Mutating a nanobody against a DUF1905 domain protein

The target was a DUF1905 domain-containing protein from the Parcubacteria group, and the sequence used may be just one domain of it.

Target sequence: MKHFKVTGTIKVFQMEAAWFYIDVPLIKVPKTERRGWGSVPIMATVGKTTWRTSIFPMKKDYYFIPLKKSVRKKEDMFEGDIITISYSVAQ

The binder was a nanobody, numbered here sequentially along its chain, with three binding loops called CDR1, CDR2 and CDR3.

Starting sequence: QVQLQESGGGLVQAGGSLRLSCAASGSILSNSIVGWYRQAPGKQRELVAVIAMLVTRYADSVKGRFTISRDNAKNTVYLQMDSLRPEDTAVYYCNALDVQYDDEEYWGQGTQVTVSS

Folding the sequences together gives this model.
Amino acid sequence: MKHFKVTGTIKVFQMEAAWFYIDVPLIKVPKTERRGWGSVPIMATVGKTTWRTSIFPMKKDYYFIPLKKSVRKKEDMFEGDIITISYSVAQ
Amino acid sequence: QVQLQESGGGLVQAGGSLRLSCAASGSILSNSIVGWYRQAPGKQRELVAVIAMLVTRYADSVKGRFTISRDNAKNTVYLQMDSLRPEDTAVYYCNALDVQYDDEEYWGQGTQVTVSS
């Protein structure tokens, strides 16, 4: 099982609801069969918290991992924080 | 608790247009990756279009003809379908995967689109 890491800044895309995420450069996207229109399901870990999510395409050659509220609360994470997420391809 | 409701389906001649709506209570759609799926009789359900934040992606069979969009103020996602073909005939389903709060996946009951030649 391959393990990956990305380090980056927590960003917010603000609409009526805020979307918290971290950018994933193409080289850090696992080379595997993609779900839907290019997402890669992963098991992600930050600090002591592991959760299931996906790497989603944002635009050509640029991807993101969404950071759900429960993970952000549990790990005390906010916009602008620099974090490292380790992950592996899920099922 | 949360329900998605599709509307806007119907019968249309080939070359025509329809606009589907997917509405939900609360802010679930604005927190979700939202997709439109379709299923013709005897066939597997297939993804048609998806929107995450403002990024959109489409099945090759509908590119240039269909447009997905989001109106967060109305908590509604649309699928504008132009240049419809008989092979677009299917039940269309709205799907929402909440990636910001609860990891729950929600489906609507579907709306029928029938394209006559």

The target's site combined aromatic strand residues (Phe13, Trp19, Tyr21, Phe56, Phe64) with nearby Met58, the loop residue Trp37 and a basic edge at Lys68, Lys69 and Arg72. All structures and binding effects described here were computed, not measured. Each variant was built on the best design so far, the incumbent, and compared with it.

Once M53I/Y101D was in the sequence, predicted affinity was essentially unchanged. The binder's Met53, in CDR2, had nestled among the target's Phe13, Trp19, Tyr21 and Phe64, while Tyr101 in CDR3 lay against target Lys69. The variant could not be placed reliably, so its new contacts were unknown. The starting design remained the incumbent.

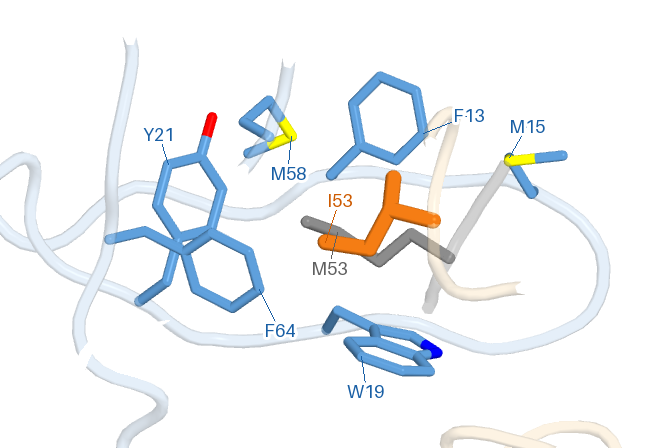
M53I near target Phe13, Trp19, Tyr21 and Phe64, with the old side chain gray, the new one orange and target residues blue, as in all the close-ups. Dashes in these pictures mark polar contacts in a single prediction; the text goes by what most predictions agree on, which may be fewer bonds.

There was reason to expect that V55F made binding neither stronger nor weaker. In CDR2, Val55 had touched target Met58. The larger phenylalanine also reached Pro57, and the binder's Met53 gained contact with Met58. The extra contact brought no evident benefit, and the mutation was dropped.

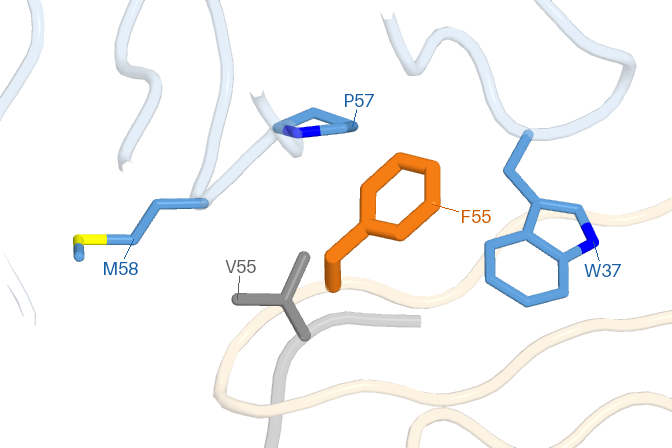
V55F with target Trp37, Pro57 and Met58.

Predicted binding by the L54G/Y101P variant trailed that of the incumbent. Leu54 in CDR2 had covered target Phe13 and Met15, and Tyr101 had met Lys69. Glycine removes a side chain and proline restricts the backbone, so either could have been costly, but the modelled complex was too uncertain to tell. Neither was kept.

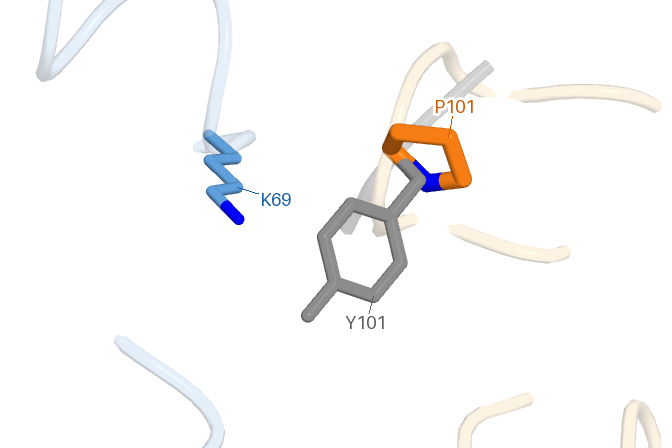
Y101P beside target Lys69.

For M53I/R57K, the computed binding verdict was neutral. Ile53 retained target Phe13, Trp19 and Phe64 but lost Tyr21. In CDR2, Arg57 had touched target Trp37 and Pro57 and hydrogen-bonded to the Trp37 backbone, whereas lysine kept only the packing against Trp37. The binder's Leu97 gained target Phe56. Either these changes balanced or the lost contacts mattered little, and the incumbent stayed.

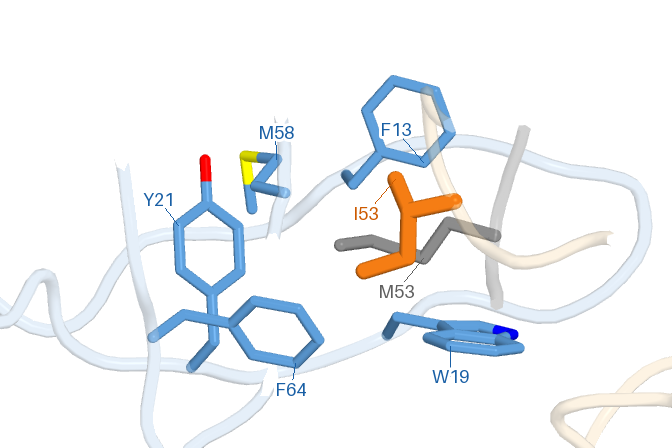
M53I among target Phe13, Trp19, Tyr21, Met58 and Phe64.

In the presence of Y101W/D103E, modelled binding appeared unaffected. Tyr101 had rested on target Lys69, and Asp103, also in CDR3, had formed a salt bridge with Lys68. The mutations preserved aromatic character and negative charge respectively, but no dependable structure showed whether those contacts survived. The pair was set aside.

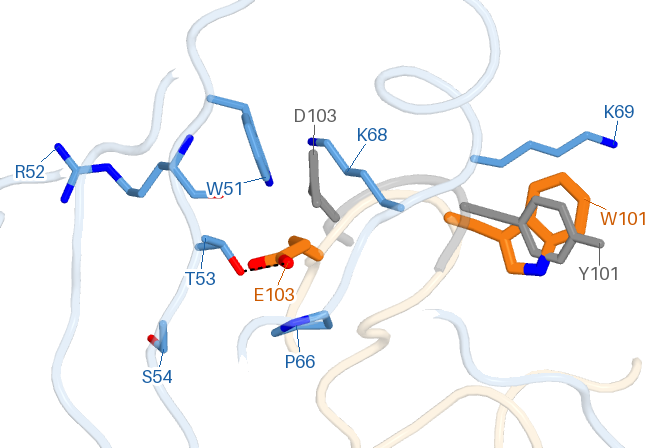
Y101W and D103E with target residues including Trp51, Arg52, Lys68 and Lys69.

Once N31R was introduced, predicted affinity was higher. This CDR1 position only grazed target Ala17 and Trp19, whether asparagine or arginine. Elsewhere, the binder's Ser30 gained target Glu16 and Leu97 gained Phe56, while Val55 lost Met58. The direct contacts did not explain the improvement, though attraction to the nearby acidic Glu16 may have helped. This variant became the incumbent.

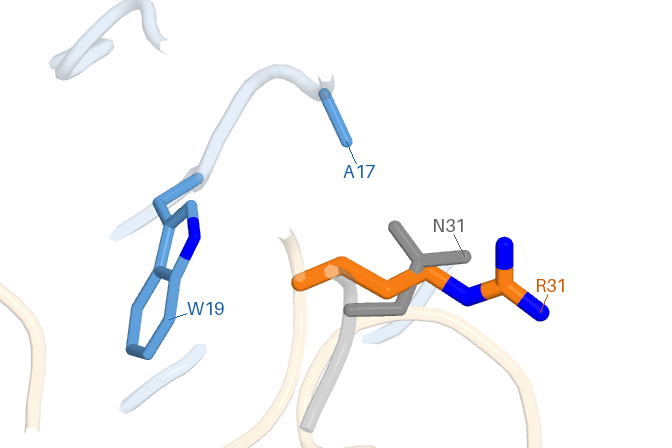
N31R beside target Ala17 and Trp19.

There was reason to expect that A52V/L54R made binding stronger. In CDR2, Ala52 had touched only target Trp37, while valine also reached Trp19 and Phe64. Position 54 kept target Phe13 but gave up Met58, which the binder's Val55 regained. Valine plausibly filled space between the aromatic rings, and arginine can lie against a ring while leaving its charge in water. Their contributions could not be separated, and both were carried forward.

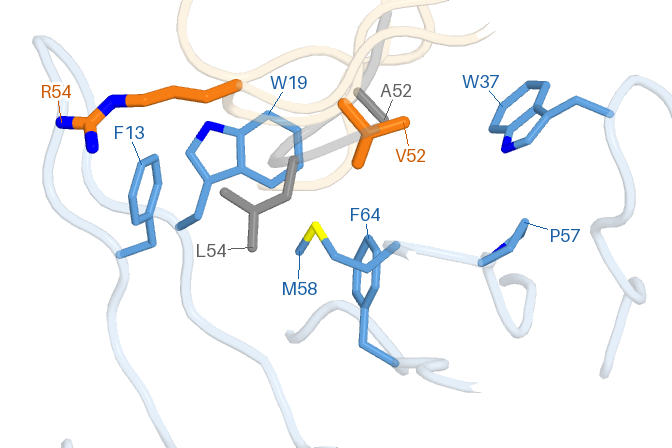
A52V and L54R with target Phe13, Trp19, Trp37, Met58 and Phe64.

Predicted binding by the R57M/D102T variant surpassed that of the incumbent. By this stage Arg57 lay against target Trp37 without its earlier hydrogen bond. Methionine kept Trp37 and added Met58, which the binder's Val52 now touched too. A flexible, nonpolar side chain seemed to suit this greasy patch. Position 102 in CDR3 made no lasting target contact before or after, although an indirect contribution remained possible. Both mutations entered the incumbent.

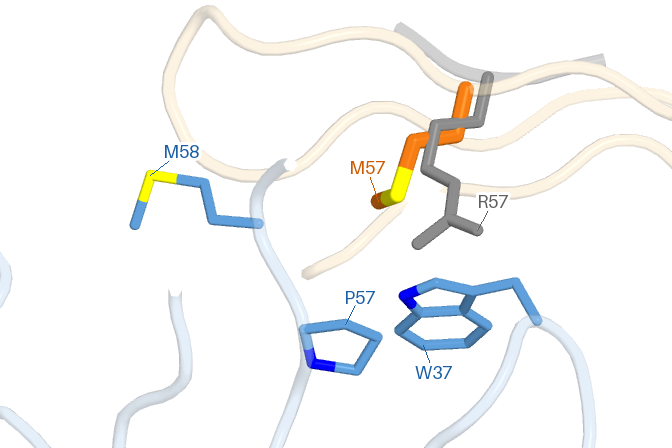
R57M with target Trp37, Pro57 and Met58.

Looking at Y101E, the computed binding verdict was favorable. Tyr101 had leaned on target Lys69, whereas glutamate merely brushed Lys68. A negative charge near these lysines might have helped without forming a salt bridge. That inference was tentative, since aspartate here had brought no gain alongside M53I. Y101E was retained.

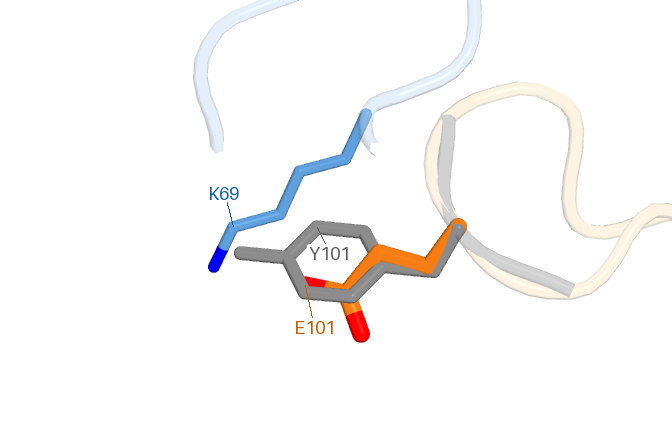
Y101E near target Lys69.

In the presence of S32I/R54I, modelled binding appeared greatly diminished. Position 32 in CDR1 skimmed target Trp19 both before and after. Ile54 kept target Phe13 and added Met15. The binder's Met53 gained target Phe64, Glu101 gained Lys69, and Met57 traded Met58 for Pro57. These contacts did not account for so large a loss, and the pair was rejected.

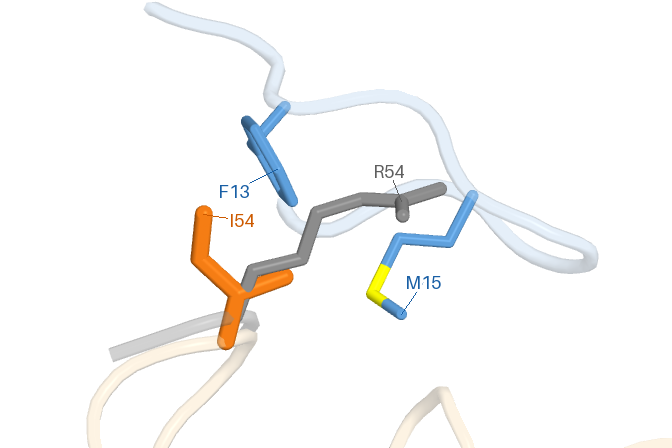
R54I with target Phe13 and Met15.

Once S32V/D103G was in place, predicted affinity was lower. Valine, like serine, scarcely reached target Trp19, while glycine gave up the salt bridge to Lys68. The binder's Met53 and Gln100 gained packing against target Phe64 and Phe20 respectively. This variant alone could not show which mutation was responsible, and the incumbent stood.

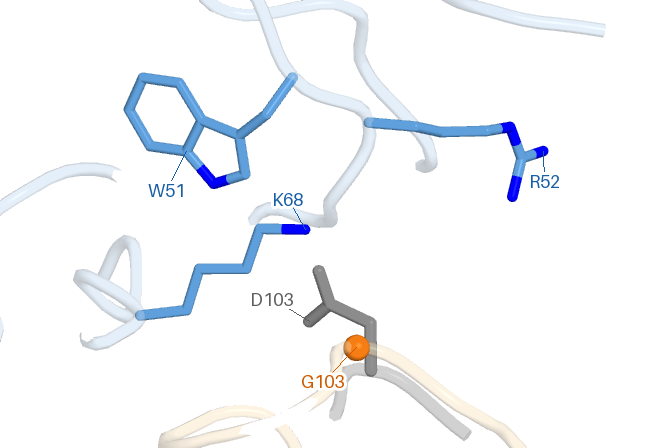
D103G near target Trp51, Arg52 and Lys68.

There was reason to expect that S32L made binding much weaker. Leucine remained at the fringe of target Trp19, even as the binder's Ile28, Arg31 and Met53 picked up target Glu16, Ala17 and Phe64 respectively. As a lone mutation, it showed that replacing Ser32 could suffice for a large predicted loss, perhaps because a bulkier side chain distorted CDR1. It was discarded.

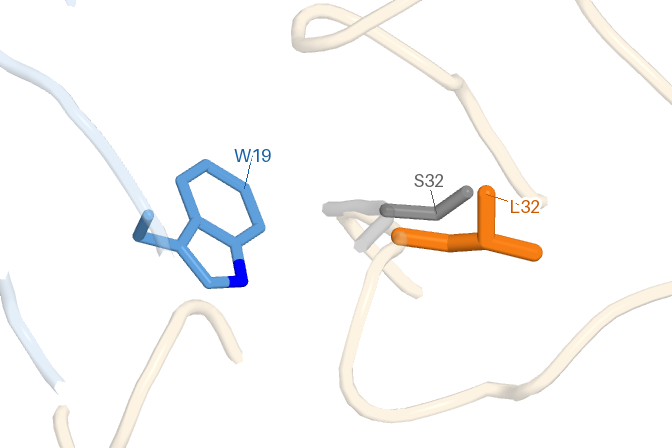
S32L beside target Trp19.

Predicted binding by the S32Q variant fell behind that of the incumbent. Glutamine also made only glancing contact with target Trp19, while the binder's Ser30 gained target Met15 and Arg31 gained Ala17. Polar and nonpolar replacements had now both fared poorly, suggesting that serine's small size mattered. Ser32 stayed.

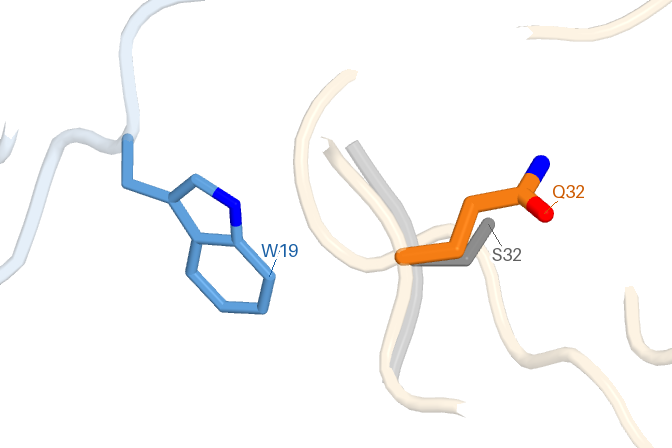
S32Q beside target Trp19.

For D103G alone, the computed binding verdict was neutral. Glycine lost both the packing and the salt bridge with target Lys68, leaving no stable contact. Exposed salt bridges often contribute little because water competes for both charges. The result also pointed to S32V as the likelier cause of the earlier S32V/D103G loss. The incumbent kept Asp103.

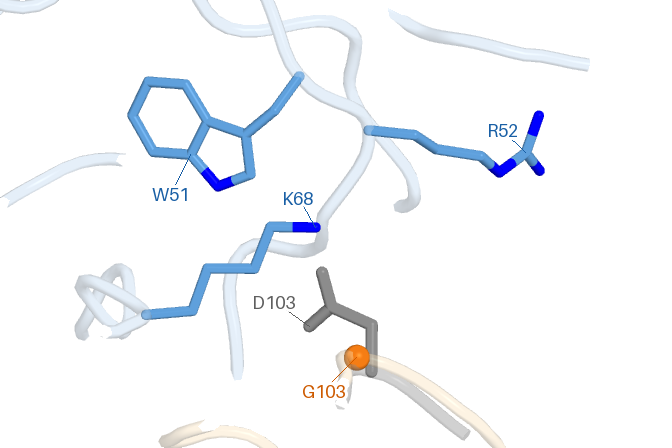
D103G with target Trp51, Arg52 and Lys68.

In the presence of I33P, modelled binding appeared sharply diminished. Proline at this CDR1 position touched the same target residues as isoleucine: Trp19, Trp37 and Phe56. However, the binder's Val99 lost Trp19, Met57 shifted from Met58 to Pro57, and Met53 gained Phe64. Proline lacks a backbone NH and restricts the chain's shape, so it may have disturbed the fit around this central position. It was not adopted.

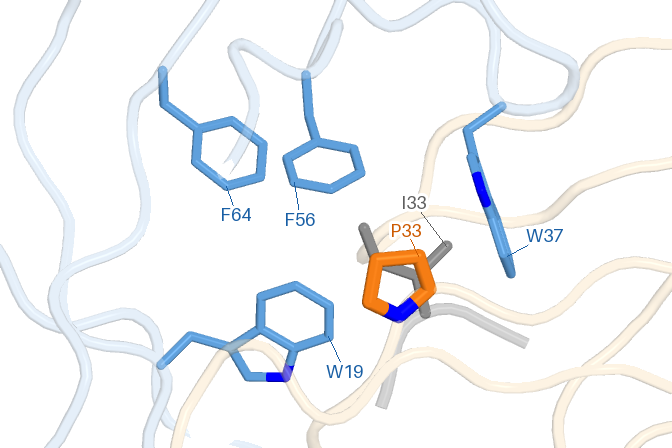
I33P among target Trp19, Trp37, Phe56 and Phe64.

Once V52I/D103A was introduced, predicted affinity was lower. Val52 had lain against target Met58 and Phe64. Isoleucine kept Phe64 but exchanged Met58 for Trp19, and the binder's Met57 also lost Met58. Ala103 gave up the salt bridge to target Lys68. Since glycine had been tolerated at 103, crowding by Ile52 was the likelier cause, though it was not tested alone. Neither mutation was kept.

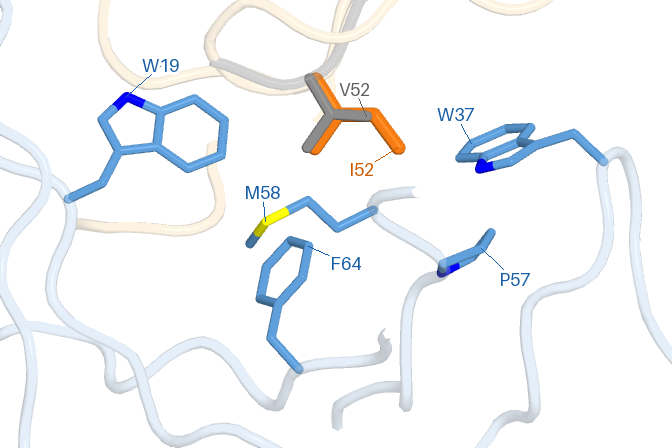
V52I with target Trp19, Trp37, Met58 and Phe64.

The best design overall carried N31R/A52V/L54R/R57M/Y101E/D102T. It was predicted to bind far better than the start, and its interface was modelled with confidence.

Final sequence: QVQLQESGGGLVQAGGSLRLSCAASGSILSRSIVGWYRQAPGKQRELVAVIVMRVTMYADSVKGRFTISRDNAKNTVYLQMDSLRPEDTAVYYCNALDVQETDEEYWGQGTQVTVSS

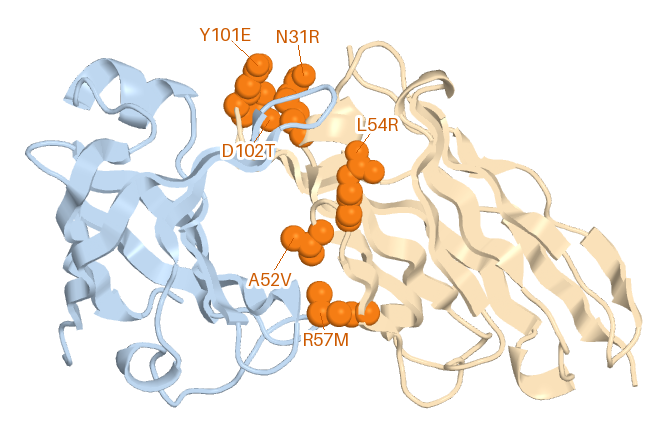
The final complex, with the target pale blue, the binder pale orange and the side chains that differ from the start as orange spheres.

Against this target, the predictions favored well-fitted nonpolar side chains over the aromatic surface. The binder's Ile33 and Val99 covered target Trp19 and Phe56, Leu47 and Val50 met Trp37, and Met53 lay among Phe13, Trp19 and Tyr21. Binder Val52, Val55 and Met57 gathered around target Met58, with Arg54 against Phe13. Hydrogen bonds ran from binder Ser30 to target Trp19, and from Gln100 to Phe20, Lys69 and Arg72, although these two binder positions were never varied.

At the edges, the predictions favored arginine at binder position 31 and glutamate at 101, while the Asp103 salt bridge appeared dispensable. They argued for keeping a small serine at 32 and avoiding proline at 33 and, less certainly, anything larger than valine at 52. Added contacts alone were a poor guide to predicted binding.